# Minibinder variants against a Paenibacillus DUF7689 domain-containing protein

The target was a DUF7689 domain-containing protein from Paenibacillus.

Target sequence: MNPNNRKKIKNGMISVFSAASVFFAVTAYAEQGGYAKPIEFYQSYVRSNVSYEINRNTYTSKYNCLAYVLGVRDYTIWPWGQNNPTSGEMTNVLKQFGYSPINNGSPNNPPKLVTYGTLNNVGHIGKVVEGTNNVTDSKWGAYELVKTYSLSPYTSSPGYGPAVQYYY

Starting binder sequence: MFKRAPPERRAAMAAASDALDPDDPDLVEKFARILAKYAESGTDIPILLTRASQSKPRLREETSFDGMVAFVERIRAE

This is the structural model for those sequences.
Amino acid sequence: MNPNNRKKIKNGMISVFSAASVFFAVTAYAEQGGYAKPIEFYQSYVRSNVSYEINRNTYTSKYNCLAYVLGVRDYTIWPWGQNNPTSGEMTNVLKQFGYSPINNGSPNNPPKLVTYGTLNNVGHIGKVVEGTNNVTDSKWGAYELVKTYSLSPYTSSPGYGPAVQYYY
Amino acid sequence: MFKRAPPERRAAMAAASDALDPDDPDLVEKFARILAKYAESGTDIPILLTRASQSKPRLREETSFDGMVAFVERIRAE
């Protein structure tokens, strides 16, 4: 998830202005950073037929979705600024971490990473839980860690959209 | 496994990047030279770009991630 959602809601973060009014409360969370969301927020992002589990109290602004899957816990990673990358641009970053995309074929079973959005607008990334072939684990920006029981668990609106690219 | 620069070198890299003038006509080259000097691996590049592009949007406007990687590689081959 892009940590730099500075504009009005464009990429599945429909409640950004509500979060903006909470910014004064966010200063009270300075040691952890970030903030939790009510259950309705997570429910609206996940398809109704998909089970999910929120790891409560894992909210932090120290790392985002991309940093999390890359094992980075002390920095947010989103080199595209306020914009979301194309799938190709995301792939170029992931290659620096040793991941390879599946080109023109089905993912190897199981894949390690999955991105979400559209080919021209990738807004989120998760990792496939080791030992499974369809359970995804992801950090939702400055919000909490969520385990989802699908490779493509998200609504298109307000959620992160369908799976775009798999990686090994 | 990817490897990041040691903490002291990461701090120096961030400080050098923060000191760049966002309107410098040579911003992209100076930024690439900081990466070439301080980065341990390609992992450091997206992290520093994330930090720097918040105050220096020309870094993402005037080059791409791939362009920056290639530029750093070219500098290191000098």

Nothing here was measured: the structures were predicted, and each effect on binding reflects a model's assessment of the interface.

## Helix 3 and the N-terminal loop

The first candidate carried P46L, in binder helix 3, and predicted affinity rose sharply. The proline had rested against target P79, V93 and F97. Leucine kept those partners and also reached target I77. A larger nonpolar side chain probably filled this hydrophobic patch better, and removing a proline may have steadied the helix. Other contacts rearranged: binder I47 gained target V72, for example, while binder D66 lost its hydrogen bond to target N92. This candidate became the incumbent.

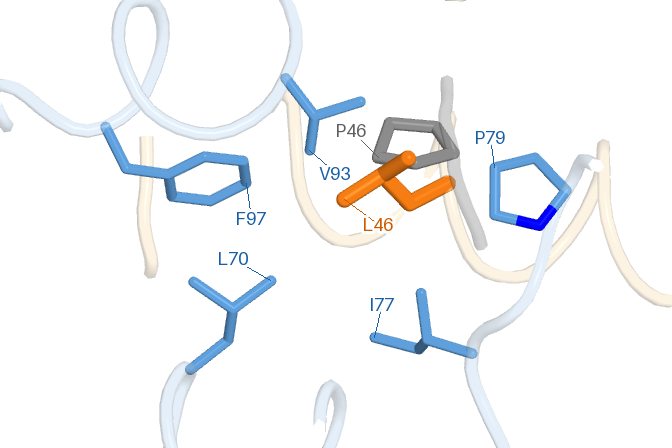
P46L beside target I77, P79, V93 and F97, with the old side chain in gray, the new one in orange and target residues in blue. The close-ups each come from a single predicted structure, whose polar contacts are dashed; the text goes by what most predictions agree on, which may be fewer bonds.

F2Y, T43S and L46A together were predicted to be severely damaging. Alanine only grazed the patch that leucine had covered. Binder residue 2 traded target L70 for Q96, and binder S43 settled against target F97. Lost bulk at position 46 was a plausible cause, although the combination could not establish it. The incumbent kept L46.

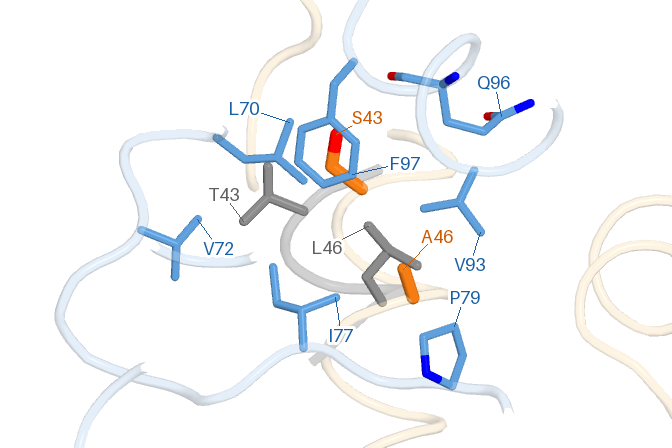
L46A and T43S near target V72, I77, P79, V93 and F97.

T43L left predicted affinity essentially unchanged. Threonine had only brushed target V72 and F97, whereas leucine extended from helix 3 to lie against both, as well as target L70. The nonpolar surface accommodated it, but added contact alone brought no evident advantage, and the candidate was set aside.

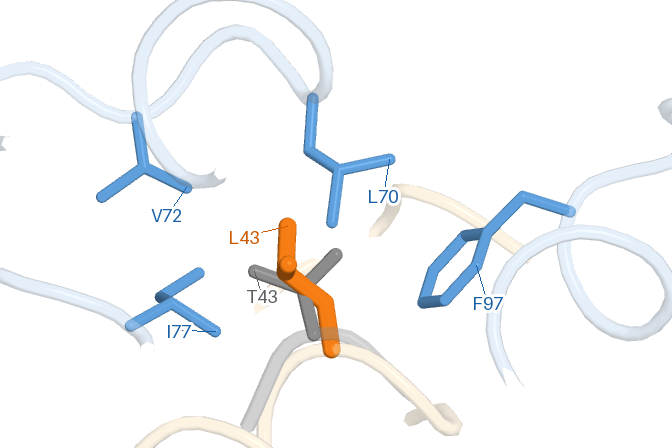
T43L with target L70, V72, I77 and F97.

With L49K, also in helix 3, predicted affinity fell steeply. Leucine and lysine each made only glancing contact with target P79, yet the binder shifted on the target and its R60 left target G81. A charged group may have been unwelcome beside the nonpolar proline ring, though so light a contact hardly explained the size of the drop.

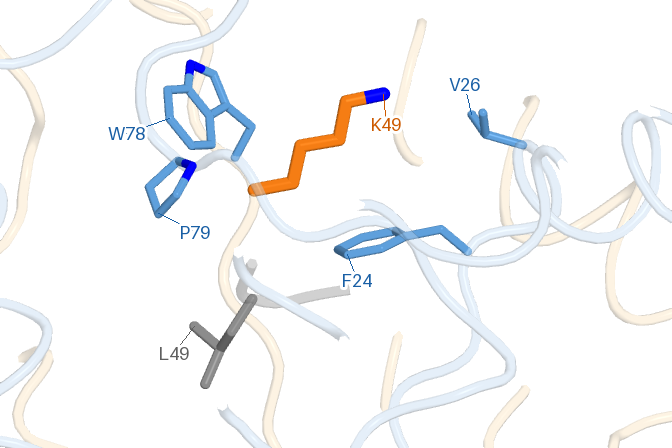
L49K near target F24, V26, W78 and P79, with the incumbent superimposed on the candidate's pose.

L49H made the binder much less likely to bind, by the model. The candidate could not be placed reliably on the target, so there were no new contacts to compare with leucine's light touch on target P79. Together with the lysine result, this suggested that position 49 preferred a more hydrophobic side chain. Neither replacement was kept.

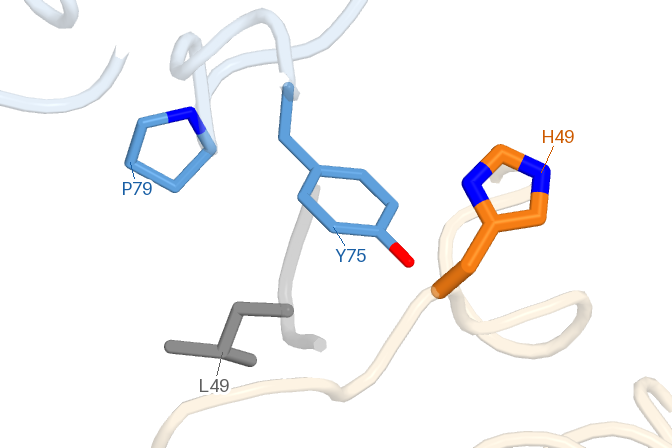
L49H near target Y75 and P79, with the candidate superimposed on the incumbent's pose.

The next candidate combined R4K, I47M and T50N, and its predicted affinity decreased greatly. In the incumbent, R4 formed a salt bridge with target D74, and I47 lay against target V72, Y75 and I77. Binder T50 contacted target I77 and W78 and hydrogen-bonded to the latter's backbone. The candidate had no dependable binding arrangement, and the loss could not be assigned to any single mutation. All were dropped.

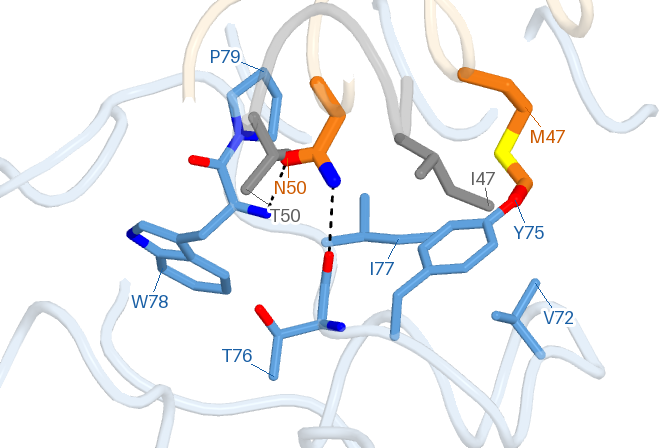
T50N and I47M beside target V72, Y75, I77 and W78.

F2Y alone, in the N-terminal loop, was predicted to be tolerated, with no real gain. Tyrosine preserved the ring's contacts with target L70 and F97 and added a hydrogen bond to the F97 backbone. That bond may merely have replaced one to water, or been offset as binder I47 and R60 lost target V72 and G81, respectively. The incumbent retained F2. The result also pointed toward L46A or T43S as the source of the earlier combined loss.

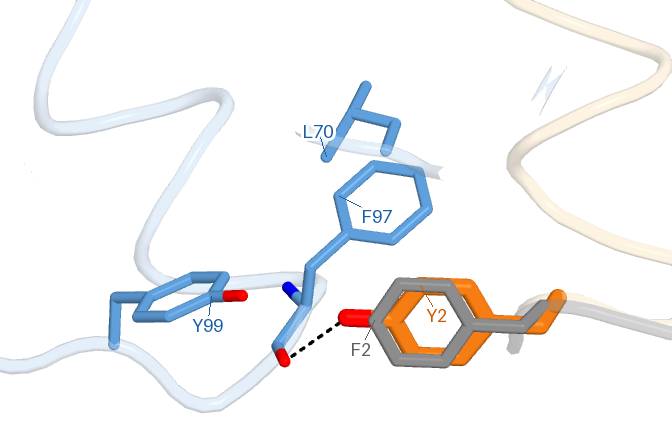
F2Y next to target L70, F97 and Y99.

T50V, in helix 3, caused a large decrease in predicted affinity. Valine resembles threonine in shape but has a methyl group in place of the hydroxyl. The hydrogen bond to the target W78 backbone disappeared, and the binder moved so that V50 met target Y75 instead of I77 and W78. Binder L46 also lost target V93. A small polar side chain seemed better suited to this stretch of exposed target backbone, and T50 stayed.

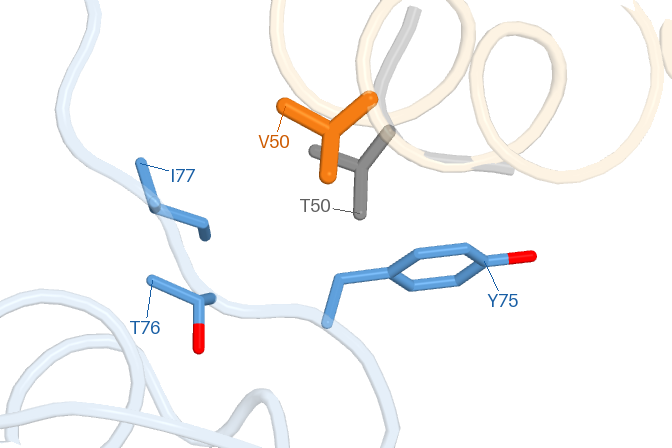
T50V near target Y75, T76 and I77, with the incumbent overlaid on the candidate's pose.

## Helices 4 and 5 alongside helix 3

Predicted affinity fell with R60L, in helix 4. Arginine had stretched along target W80 and G81, while leucine reached only W80. Elsewhere, binder F65 lost target F97, although binder L49 drew closer to target P79. Arginine's length or polar tip probably suited this target loop better, and it was retained.

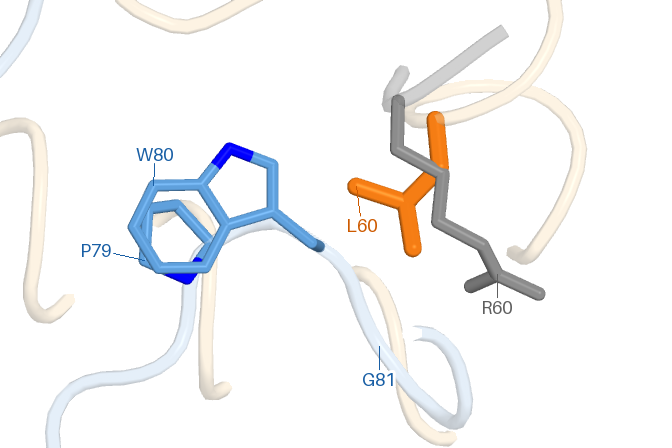
R60L beside target P79, W80 and G81.

T43L, L49Y and D66V, introduced together, were predicted to be advantageous. Binder L43 again covered target L70, V72 and F97. Binder Y49 sat against target P79, which leucine had only skimmed, and V66 in helix 5 kept the aspartate's contact with target N92. The gain came even though binder L46 lost target V93 and binder T50 lost its hydrogen bond to target W78.

Aromatic rings often stack well on proline, and tyrosine's broader, less polar ring might explain why it was accommodated where lysine and histidine were not. T43L had been neutral alone, which pointed to L49Y, D66V or a joint effect without separating them. The candidate became the incumbent with all three mutations.

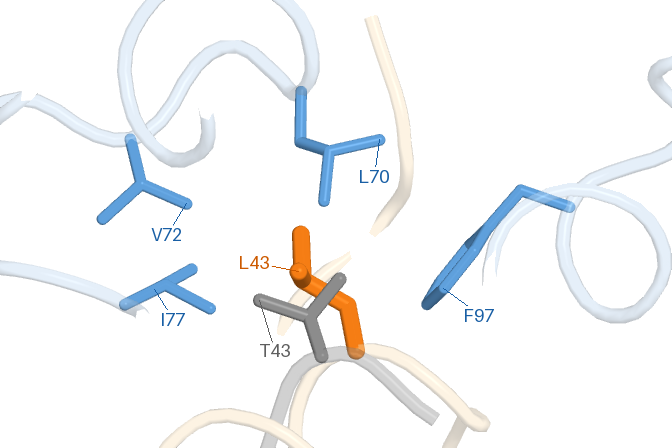
T43L among target L70, V72, I77 and F97.

## Helix 2 and positions facing the target's D74–W78 loop

K37E, in helix 2, made no appreciable difference to predicted affinity. Neither lysine nor glutamate held a lasting contact with the target, which probably explained why even a charge reversal mattered so little. It was not carried forward.

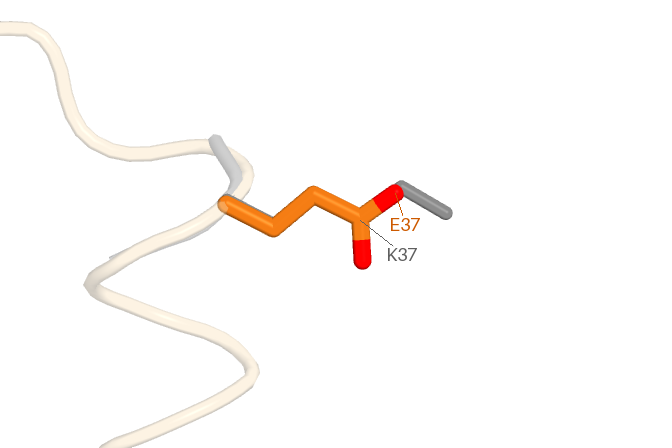
K37E, with no target residue near enough to be drawn.

With T50S, the binder was about as likely to bind as the incumbent, by the model. Threonine had touched target I77 and W78, and serine kept only I77. Beside the valine result, this suggested that the hydroxyl mattered more than the methyl group. However, those mutations were made in different backgrounds, and this incumbent already lacked the hydrogen bond to target W78, so that bond alone was an incomplete explanation. T50 remained.

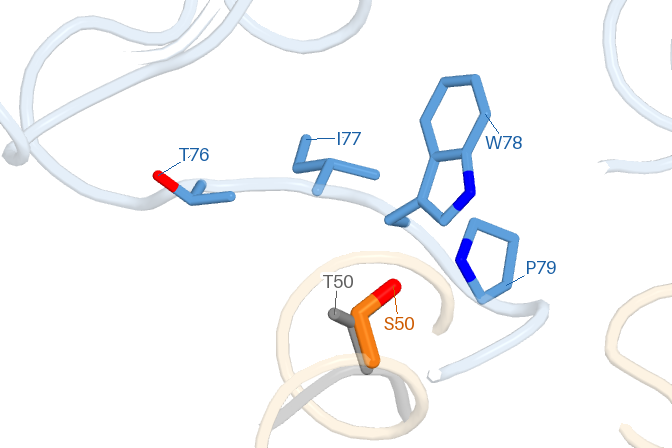
T50S alongside target T76, I77, W78 and P79.

R4D, in the N-terminal loop, decreased predicted affinity. The arginine's salt bridge to target D74 vanished, aspartate found no stable partner, and nearby binder F2 slipped off target L70. Unlike the reversal at position 37, this one removed a charge pair across the interface and may have introduced repulsion. The incumbent kept R4.

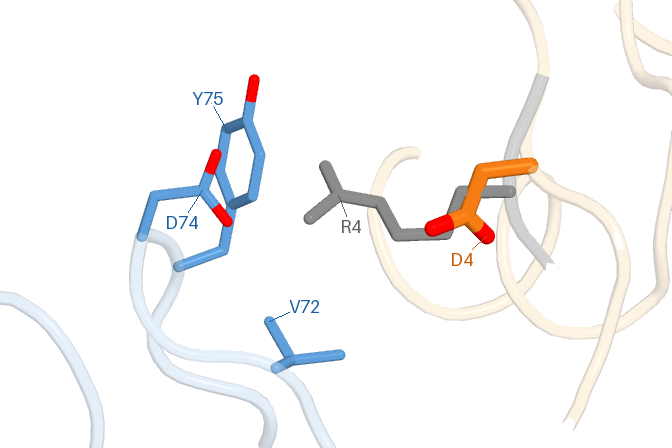
R4D with target V72, D74 and Y75.

## Around the target's hydrophobic patch

G42P, in helix 3, increased predicted affinity. Glycine, with no side chain, had scarcely reached target F97, whereas the proline ring rested against it. The benefit may have come from this nonpolar contact, from a stiffer backbone, or both. Set against P46L, it showed that the effect of proline depended on where it sat. This candidate became the incumbent.

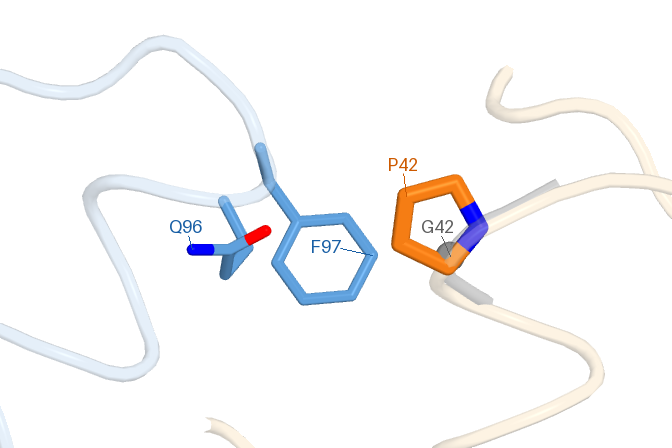
G42P beside target Q96 and F97.

Predicted affinity held steady when P6S, I47V and L48M were combined. Binder positions 6, in a loop, and 48, in helix 3, had no persistent target contact before or after. The shorter V47 kept target Y75 and I77 but lost V72. Meanwhile, binder R4 picked up target V72 and binder R10 formed a salt bridge with target D74, possibly compensating. None of these mutations was adopted.

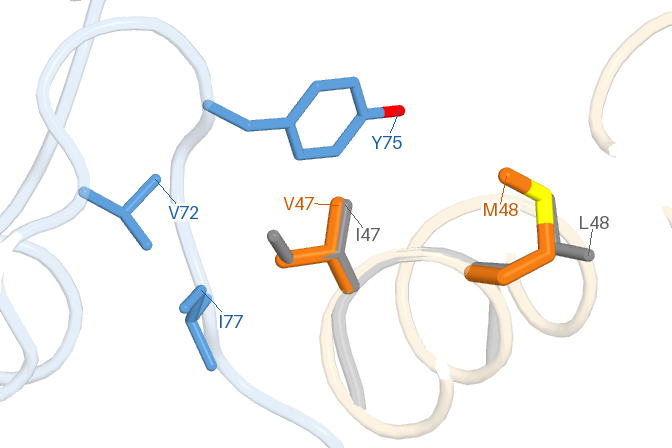
I47V and L48M near target V72, Y75 and I77.

F65L, in helix 5, was predicted to be damaging. Phenylalanine had spanned V93, Q96 and F97 on a target helix. Leucine kept target V93 and gained P79, but gave up Q96 and F97. Hydrophobicity alone appeared insufficient here, with the ring's breadth probably needed to cover the helix face. F65 was kept.

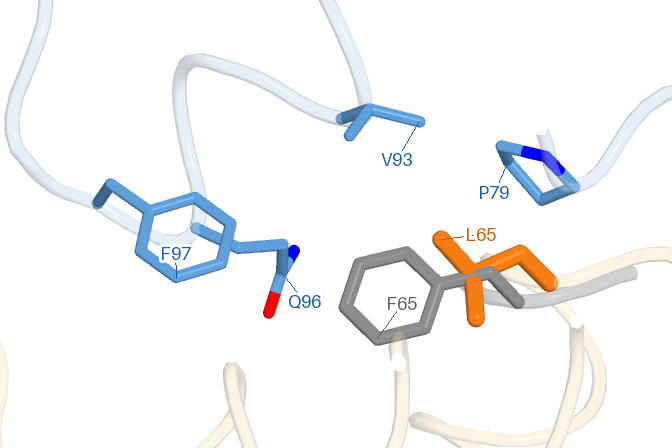
F65L among target P79, V93, Q96 and F97.

## The whole interface

The best design overall carried G42P, T43L, P46L, L49Y and D66V. Its interface was modelled with confidence, and its predicted affinity was far above that of the starting binder.

Final binder sequence: MFKRAPPERRAAMAAASDALDPDDPDLVEKFARILAKYAESPLDILILYTRASQSKPRLREETSFVGMVAFVERIRAE

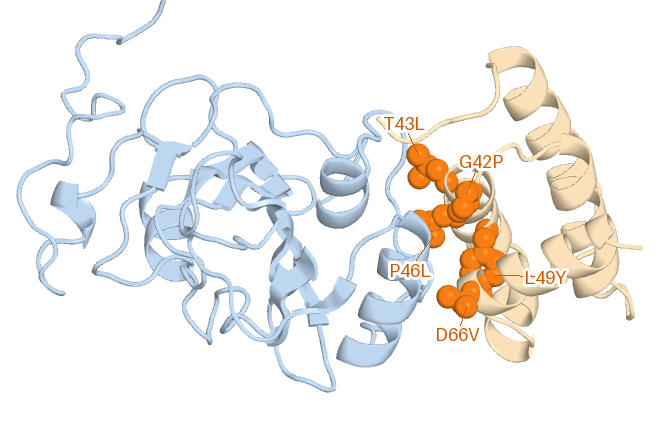
The final complex, with the target in pale blue, the binder in pale orange and side chains that differ from the start as orange spheres.

The predictions favored nonpolar coverage of target I77, P79, V93 and F97. On the binder, single mutations supported leucine at 46, proline at 42 and phenylalanine at 65. Binder F2, L43 and I47 extended this surface toward target L70 and V72, with some latitude in side chain. Binder Y49 against target P79 and V66 against target N92 were supported only as part of a combination.

Around that core, the predictions favored arginine at binder position 4 to pair with target D74, arginine at 60 to reach target W80 and G81, and a small hydroxyl-bearing residue at 50. Binder R51 hydrogen-bonded to target Y75 in the final model but was never varied. The binder substitutions to avoid, by these predictions, were lysine or histidine at 49, valine at 50, aspartate at 4, leucine at 60 or 65, and proline or probably alanine at 46.